# Editing a nanobody against a Streptomyces maleylpyruvate isomerase N-terminal domain-containing protein

Target sequence: MTKEIRKAYLLGAERSVRLLATEEVARRWDKESVLPGMTVGGLAGHLARSILQVEWFLDGKTVGTEPVSPVRYYARLVGTSLPDSALNVGVRARSEETAAVGPAAVAEQARTAWQRLAQRLDQEPADRRVAILHRPGEEMLLDGYLQTRCVEMAVHLELYRDLWSP

Starting nanobody, numbered sequentially like the target: QVQLVESGGALVQPGGSLRLSCAASGFLLIFLLTRWYRQAPGKEREWVAGMIGLEGLISYEDSVKGRFTISRDDARNTVYLQMNSLKPEDTAVYYCNVRSGRNYWGQGTQVTVSS

The two are predicted to dock like this:
Amino acid sequence: MTKEIRKAYLLGAERSVRLLATEEVARRWDKESVLPGMTVGGLAGHLARSILQVEWFLDGKTVGTEPVSPVRYYARLVGTSLPDSALNVGVRARSEETAAVGPAAVAEQARTAWQRLAQRLDQEPADRRVAILHRPGEEMLLDGYLQTRCVEMAVHLELYRDLWSP
Amino acid sequence: QVQLVESGGALVQPGGSLRLSCAASGFLLIFLLTRWYRQAPGKEREWVAGMIGLEGLISYEDSVKGRFTISRDDARNTVYLQMNSLKPEDTAVYYCNVRSGRNYWGQGTQVTVSS
């Protein structure tokens, strides 16, 4: 089970890295995306964070709280939370901050993070925890967090496929 | 068969509130880009709000920020638009839009804000 989610995550991350490195994404960087009010670069920054954040959260300090399941993680975002909440504003802001370094830098950061993770994830124990740095005090099992990243990458890769489909 | 059905449009006084619903069949909204648009008489259709995916990249047109809230009920496969502090200029037919390979549209629901 642990090996399956980590392999799936690394495959999704590889596809994301390849997408981020394309000339189409770079050419459209400052153009409005399929989500009005957000640029293609902003969406790319959000996709890249599914790779970059894994390392940051692995290096975060855990305090031993009960790990949040993937279901609970998403329920906090979608259930009774307002879309204008600090959480939703933070997601957009972090995506735009990541994008600010430009398409070449984002693609390179994602690529090198993916390469490091390919080695690191093979060595992390099955019960490894991560700290969700933008949700103080919240921890998840690494493999639970990676499940959420697989879903996010799948959603965003599908949206980018639409940009290139005739 | 993909189908989007909007509901909840009504006549309401200025300052009032409405919640629009868009029920989807044929795909799961949690994996898609969902948007609300509106079209007032004699005007072009304009974007109002949008939401992508489970973690939610959410964006609003400036004139509705703070008054309108997009949300989703995954169990009912339904997206909502909560509209508060309604003004006469919000009068329009409101359309739900989902992007999955192409754009899918509902038939719209009329919102009228009038004394």

All structures and effects on binding here are computed, not measured, and reflect how a structure prediction model judges each interface.

## p.Glu55Gln

Binder Glu55, in CDR2, forms a salt bridge with target Arg149, hydrogen-bonds to Tyr73 and rests against Leu77. Its backbone bonds to target Glu152, whose like charge lies close by. What happens if it becomes a neutral amide?

The design scores below the starting nanobody, and the model cannot place it with confidence. For a side chain this long, the attraction to Arg149 may outweigh any repulsion from Glu152.

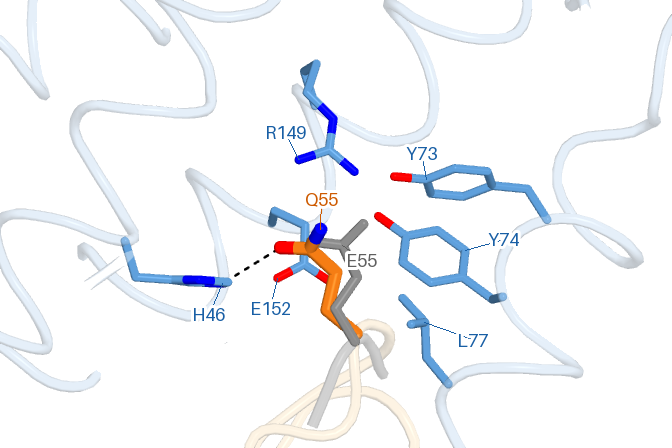
The p.Glu55Gln edit near Tyr73, Arg149 and Glu152, with the old side chain gray, the new one orange and target residues blue. Each close-up shows one of several predicted models, with close polar atoms joined by dashes; a bond that most other predictions lack is treated as absent in the text.

## p.Ser59Thr

Binder Ser59, in CDR2, touches target Leu35 and hydrogen-bonds to the backbone of Pro36. How does an added methyl group fare?

It comes out ahead in the prediction, and this becomes the working design. Thr59 keeps both contacts and adds target Gly37, while binder Leu33 gains Leu35 and binder Arg35 gains Pro36. Threonine probably fits this target loop more snugly while still supplying a hydroxyl.

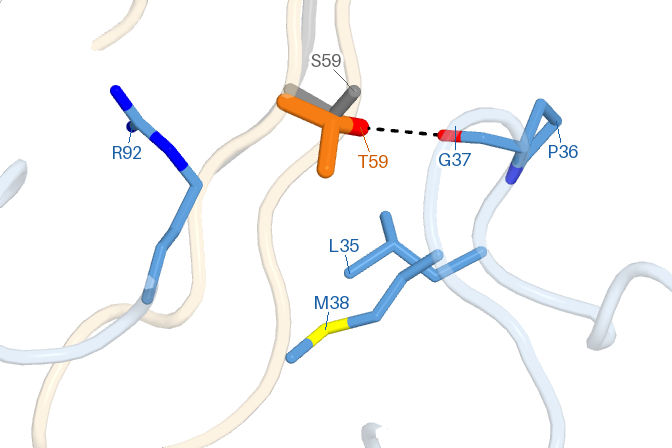
The p.Ser59Thr edit beside target Leu35, Pro36 and Gly37.

## p.Leu57Trp

In the working design, CDR2 residue Leu57 nestles among target Met38, His46, Val91 and Arg92. What does a larger hydrophobic side chain do here?

The design scores far below the working design. No reliable binding arrangement emerges, plausibly because the rigid indole is too big for the space leucine fills.

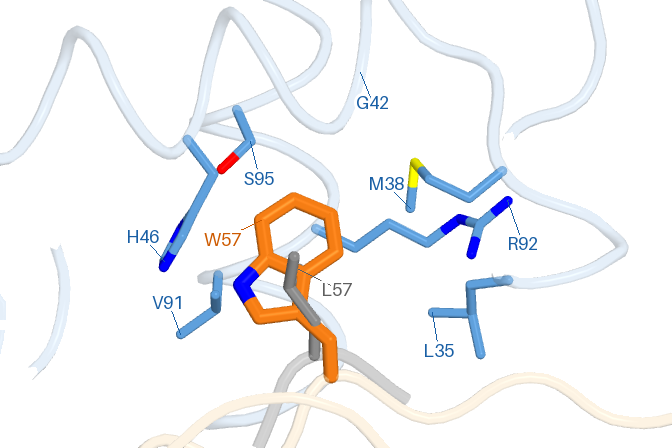
The p.Leu57Trp edit among target Met38, His46, Val91 and Arg92.

## p.Ile58Pro

Binder Ile58, also in CDR2, hydrogen-bonds to target Arg92 through its backbone. Can proline take its place?

The edit is predicted to be strongly deleterious, and the complex is too uncertain to read for contacts. Proline lacks an amide hydrogen and restricts backbone angles, so it may distort the stretch that meets Arg92.

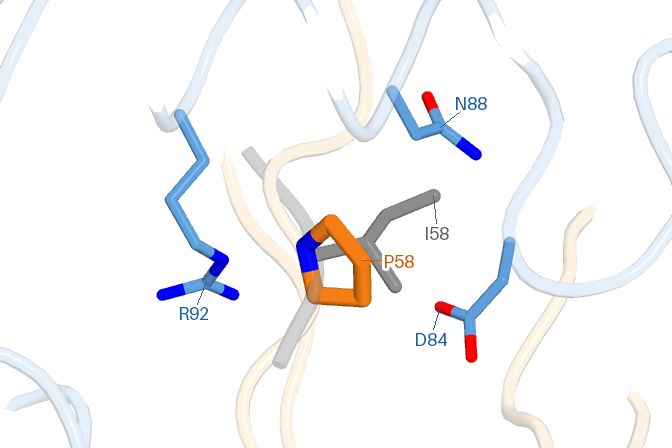
The p.Ile58Pro edit near target Asn88 and Arg92.

## p.Glu55Tyr

Binder Glu55 now lies against target His46, Leu77 and Glu152, still bonded to Tyr73 and paired with Arg149. How does an aromatic ring with a hydroxyl compare?

Tyrosine comes out far behind in the prediction, with no dependable placement on the target. It likely crowds this polar site while also giving up the salt bridge.

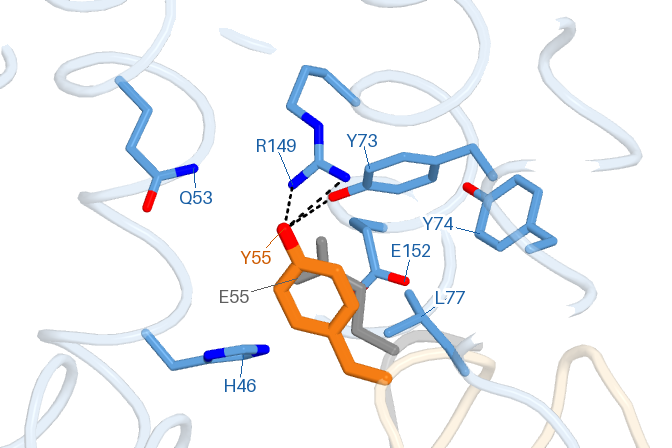
The p.Glu55Tyr edit near target His46, Tyr73, Arg149 and Glu152.

## p.Glu55Trp

Tryptophan replaces the same binder glutamate, the partner of target Tyr73 and Arg149. What follows from this broader ring system?

This design also scores far below the working design, and its docking is unresolved. Bulk without a charge to match Arg149 is again the probable cause.

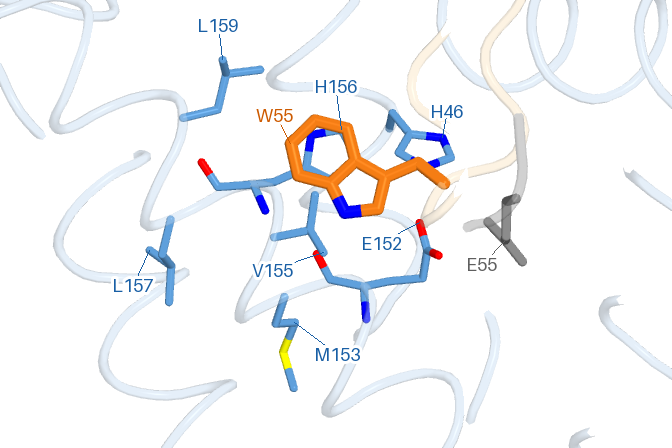
The p.Glu55Trp variant laid onto the earlier design's pose, near target His46, Glu152 and His156.

## p.Glu55Asp

Aspartate keeps the charge with which binder Glu55 pairs with target Arg149, but has less reach toward Tyr73 and Leu77. What is the effect of removing one methylene?

The edit is predicted to be beneficial and joins Thr59 in the working design. Asp55 retains the salt bridge and hydrogen-bonds to target His46 in place of Tyr73, although Glu152 remains close. Binder Ile52 gains Val155, Leu57 regains Leu35, and the Gly56 backbone bonds to Asn88. The shorter side chain may let the whole loop settle more closely.

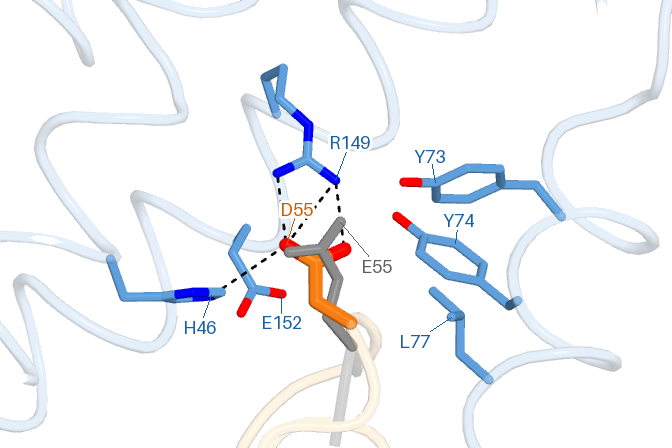
The p.Glu55Asp edit near target His46, Tyr73, Arg149 and Glu152.

## p.Phe31Leu

Binder Phe31, in CDR1, leans on target Val151. Does it matter if the ring gives way to a smaller aliphatic group?

The prediction is about level, so the working design keeps phenylalanine. Leu31 only grazes target Val151 and Val155, which suggests that the ring's contact contributes little.

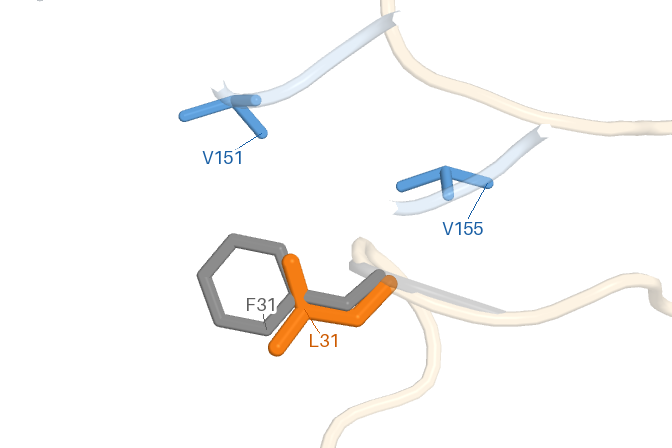
The p.Phe31Leu edit beside target Val151 and Val155.

## p.Leu57Gln

Binder Leu57 is now surrounded by target Leu35, Met38, His46, Val91 and Arg92. How does a polar residue of similar size fare there?

It scores far below leucine, and the model finds no convincing way to dock the design. Burying an amide among largely nonpolar groups probably costs hydrogen bonds to water that the pocket cannot replace.

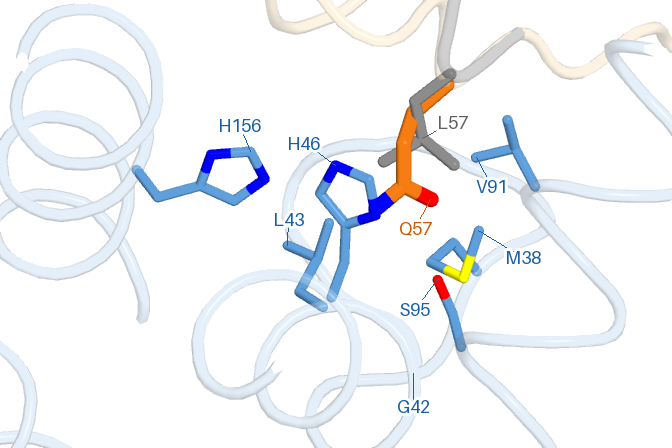
The p.Leu57Gln edit among target Met38, His46 and Val91.

## p.Gly56Ala

CDR2 residue Gly56 makes a backbone hydrogen bond to target Asn88. What happens when it acquires a methyl side chain?

The edit is predicted to be neutral and is not carried forward. Ala56 touches target Leu77 instead of bonding to Asn88. Binder Asp55 gains a backbone bond to Glu152, while Ile52 loses Val155, so gains and losses may roughly cancel.

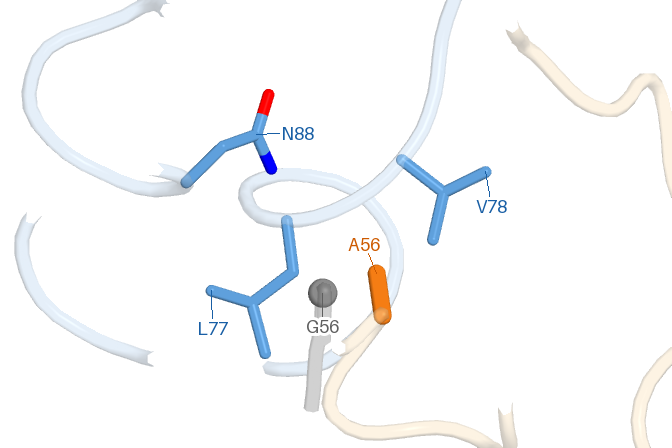
The p.Gly56Ala edit near target Leu77, Val78 and Asn88.

## p.Met51Ile

Binder Met51, in CDR2, rests on target Val78. Can a branched hydrophobic residue do the same job?

Isoleucine comes out behind in the prediction. It merely brushes target Leu35, and both it and binder Arg72 lose touch with Val78. The binder's Ile52 also loses Val155 and Gly56 loses Asn88, though Asp55 gains a backbone bond to Glu152. Methionine's flexible reach appears to help seat the loop.

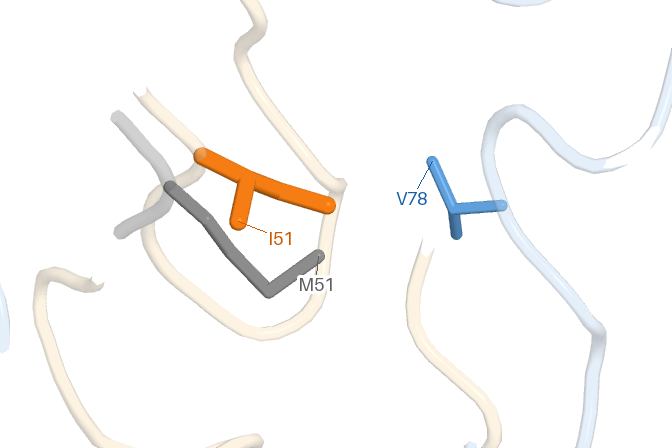
The p.Met51Ile edit beside target Val78.

## p.Asp55Ser

Binder Asp55 hydrogen-bonds to target His46 and pairs with Arg149, close to the like-charged Glu152. What does a small, uncharged hydroxyl do in its place?

The two designs score about the same, and aspartate stays. Ser55 loses the salt bridge but still touches His46 and hydrogen-bonds to target Glu152 and His156. Binder Ile52 loses Val155, and Leu54 loses Val151 and its bond to Glu152. Charge thus seems dispensable if the residue is short and polar, perhaps because new hydrogen bonds and relief from repulsion compensate.

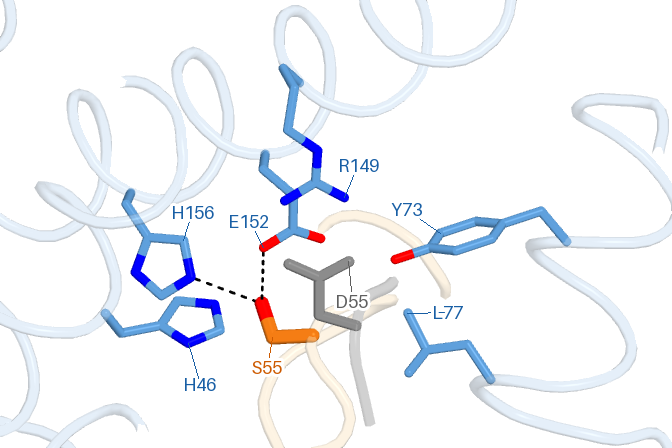
The p.Asp55Ser edit near target His46, Arg149, Glu152 and His156.

## p.Arg99Ser

Binder Arg99, in CDR3, lies against target Asp162. How does trading its long, positive side chain for serine affect the prediction?

The result is essentially unchanged, and the working design retains arginine. Ser99 makes only a glancing contact with target Leu159, and binder Arg72 loses Val78. The contact with Asp162 apparently adds little.

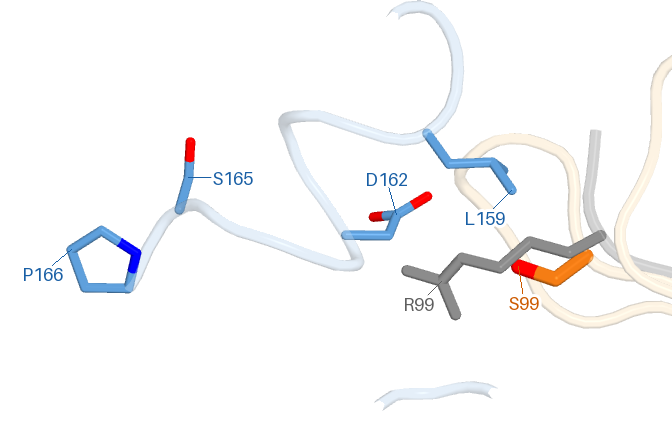
The p.Arg99Ser edit near target Leu159 and Asp162.

## p.Leu57Ile

Binder Leu57 touches target Leu35, Met38 and His46 as well as Val91 and Arg92. Is its isomer interchangeable with it?

Isoleucine scores below leucine. It keeps the first three contacts but misses Val91 and Arg92. Binder Ile52 loses Val155 and Gly56 loses Asn88, while Asp55 adds a backbone bond to Glu152. Branching nearer the backbone probably leaves one side of the pocket unfilled, so shape seems to matter alongside hydrophobicity.

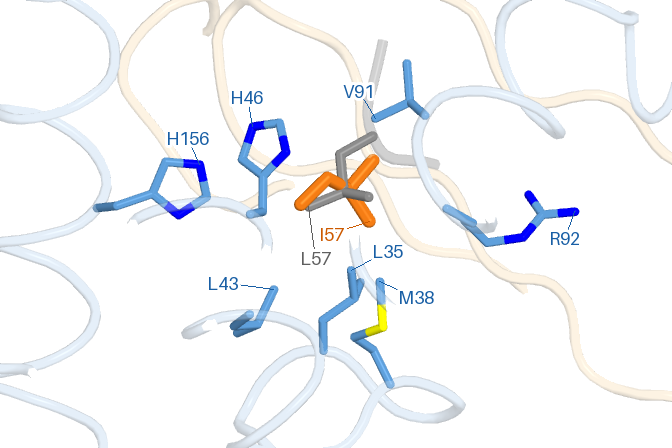
The p.Leu57Ile edit among target Leu35, Met38, His46, Val91 and Arg92.

## p.Gly56Thr

Threonine puts a branched, polar side chain on binder Gly56, whose backbone bonds to target Asn88. How does the loop respond?

The edit is predicted to be deleterious. Thr56 only skims target Leu77 and Asn88, and binder Leu57 loses Leu35, although Asp55 gains a backbone bond to Glu152. Since alanine also gives up the Asn88 bond and is tolerated, threonine's bulk or backbone preferences are the likelier problem.

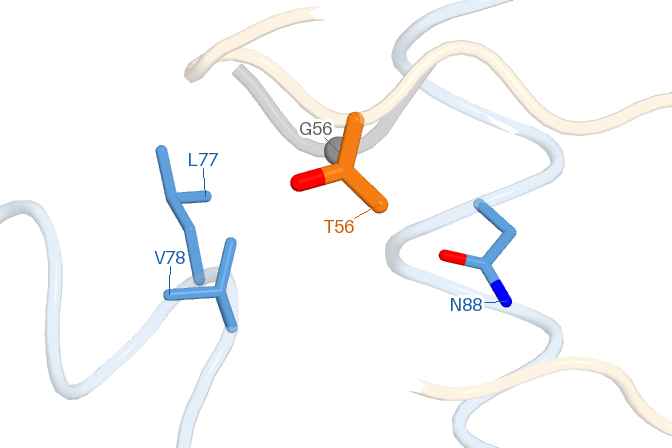
The p.Gly56Thr edit near target Leu77, Val78 and Asn88.

## p.Gly53Val

CDR2 residue Gly53 makes only faint contact with target Val78, Glu152 and Val155. What does a hydrophobic side chain bring to this spot?

The design comes out far behind in the prediction. Val53 finds no consistent partner. Binder Ile52 loses Val155 and His156, and Leu54 loses its backbone bond to Glu152, while Asp55 gains a bond to His156. Glycine may permit a loop shape that valine cannot adopt, positioning the neighbors that make the contacts.

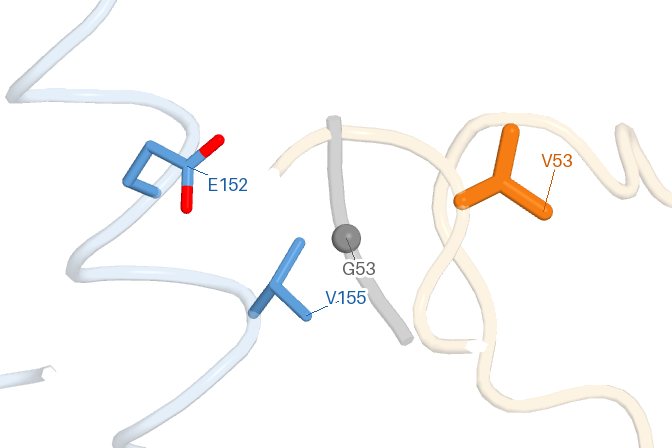
The p.Gly53Val edit beside target Glu152 and Val155.

## p.Leu54Ser

Binder Leu54, in CDR2, sits against target Tyr74 and Val151, with its backbone bonded to Glu152. How does a small polar residue compare?

Serine is predicted to be strongly deleterious. It hydrogen-bonds to Glu152 but leaves Tyr74 and Val151 uncovered, and binder Gly56 loses Asn88. That polar contact seems a poor substitute for burying nonpolar surface.

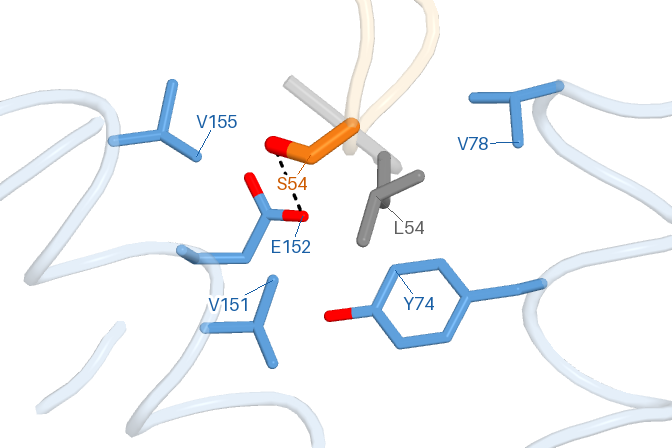
The p.Leu54Ser edit near target Tyr74, Val151 and Glu152.

## p.Leu32Ala

Binder Leu32, in CDR1, has no lasting contact with the target. Does trimming it to alanine make a difference?

The design scores above the working design and replaces it. Ala32 has no lasting target contact either, so contacts do not explain the gain. An effect on the nanobody's own loop conformation is possible.

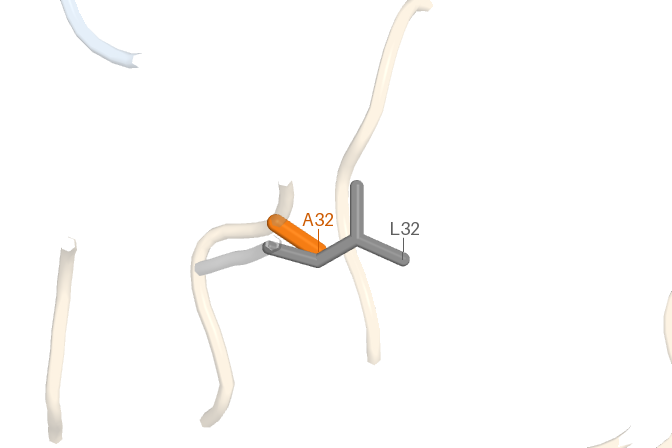
The p.Leu32Ala edit, with no target residue close enough to be drawn.

## The design with p.Leu32Ala + p.Glu55Asp + p.Ser59Thr

This is the best design overall. It scores far above the starting nanobody, and its predicted interface is moderately confident.

Final sequence: QVQLVESGGALVQPGGSLRLSCAASGFLLIFALTRWYRQAPGKEREWVAGMIGLDGLITYEDSVKGRFTISRDDARNTVYLQMNSLKPEDTAVYYCNVRSGRNYWGQGTQVTVSS

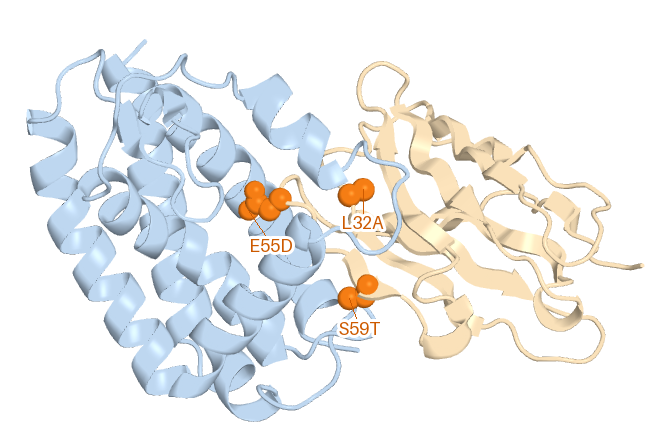
The whole final complex, with the target pale blue, the binder pale orange and the side chains that differ from the start as orange spheres.

## What this target wants from a binder

The predictions favor an interface carried mainly by CDR2. On the binder, they favor leucine at 57 for the pocket lined by target Leu35, Met38, His46, Val91 and Arg92, leucine at 54 against Tyr74 and Val151, and methionine at 51 to reach Val78. Position 55 does best with a short polar residue, either aspartate facing target His46 and Arg149 or serine bonding to Glu152 and His156. Threonine at 59 suits the target's Leu35 to Gly37 loop, which binder Leu33, Arg35 and Trp47 also touch.

The modelled loop prefers glycine at 53 and glycine or alanine at 56. Alanine is favored over leucine at 32, while positions 31 and 99 each tolerate the smaller residue tried.

The predictions disfavor aromatic rings or glutamine at 55, a bulkier, polar or differently branched residue at 57, serine at 54, proline at 58, and branching next to the backbone at 51, 53 or 56.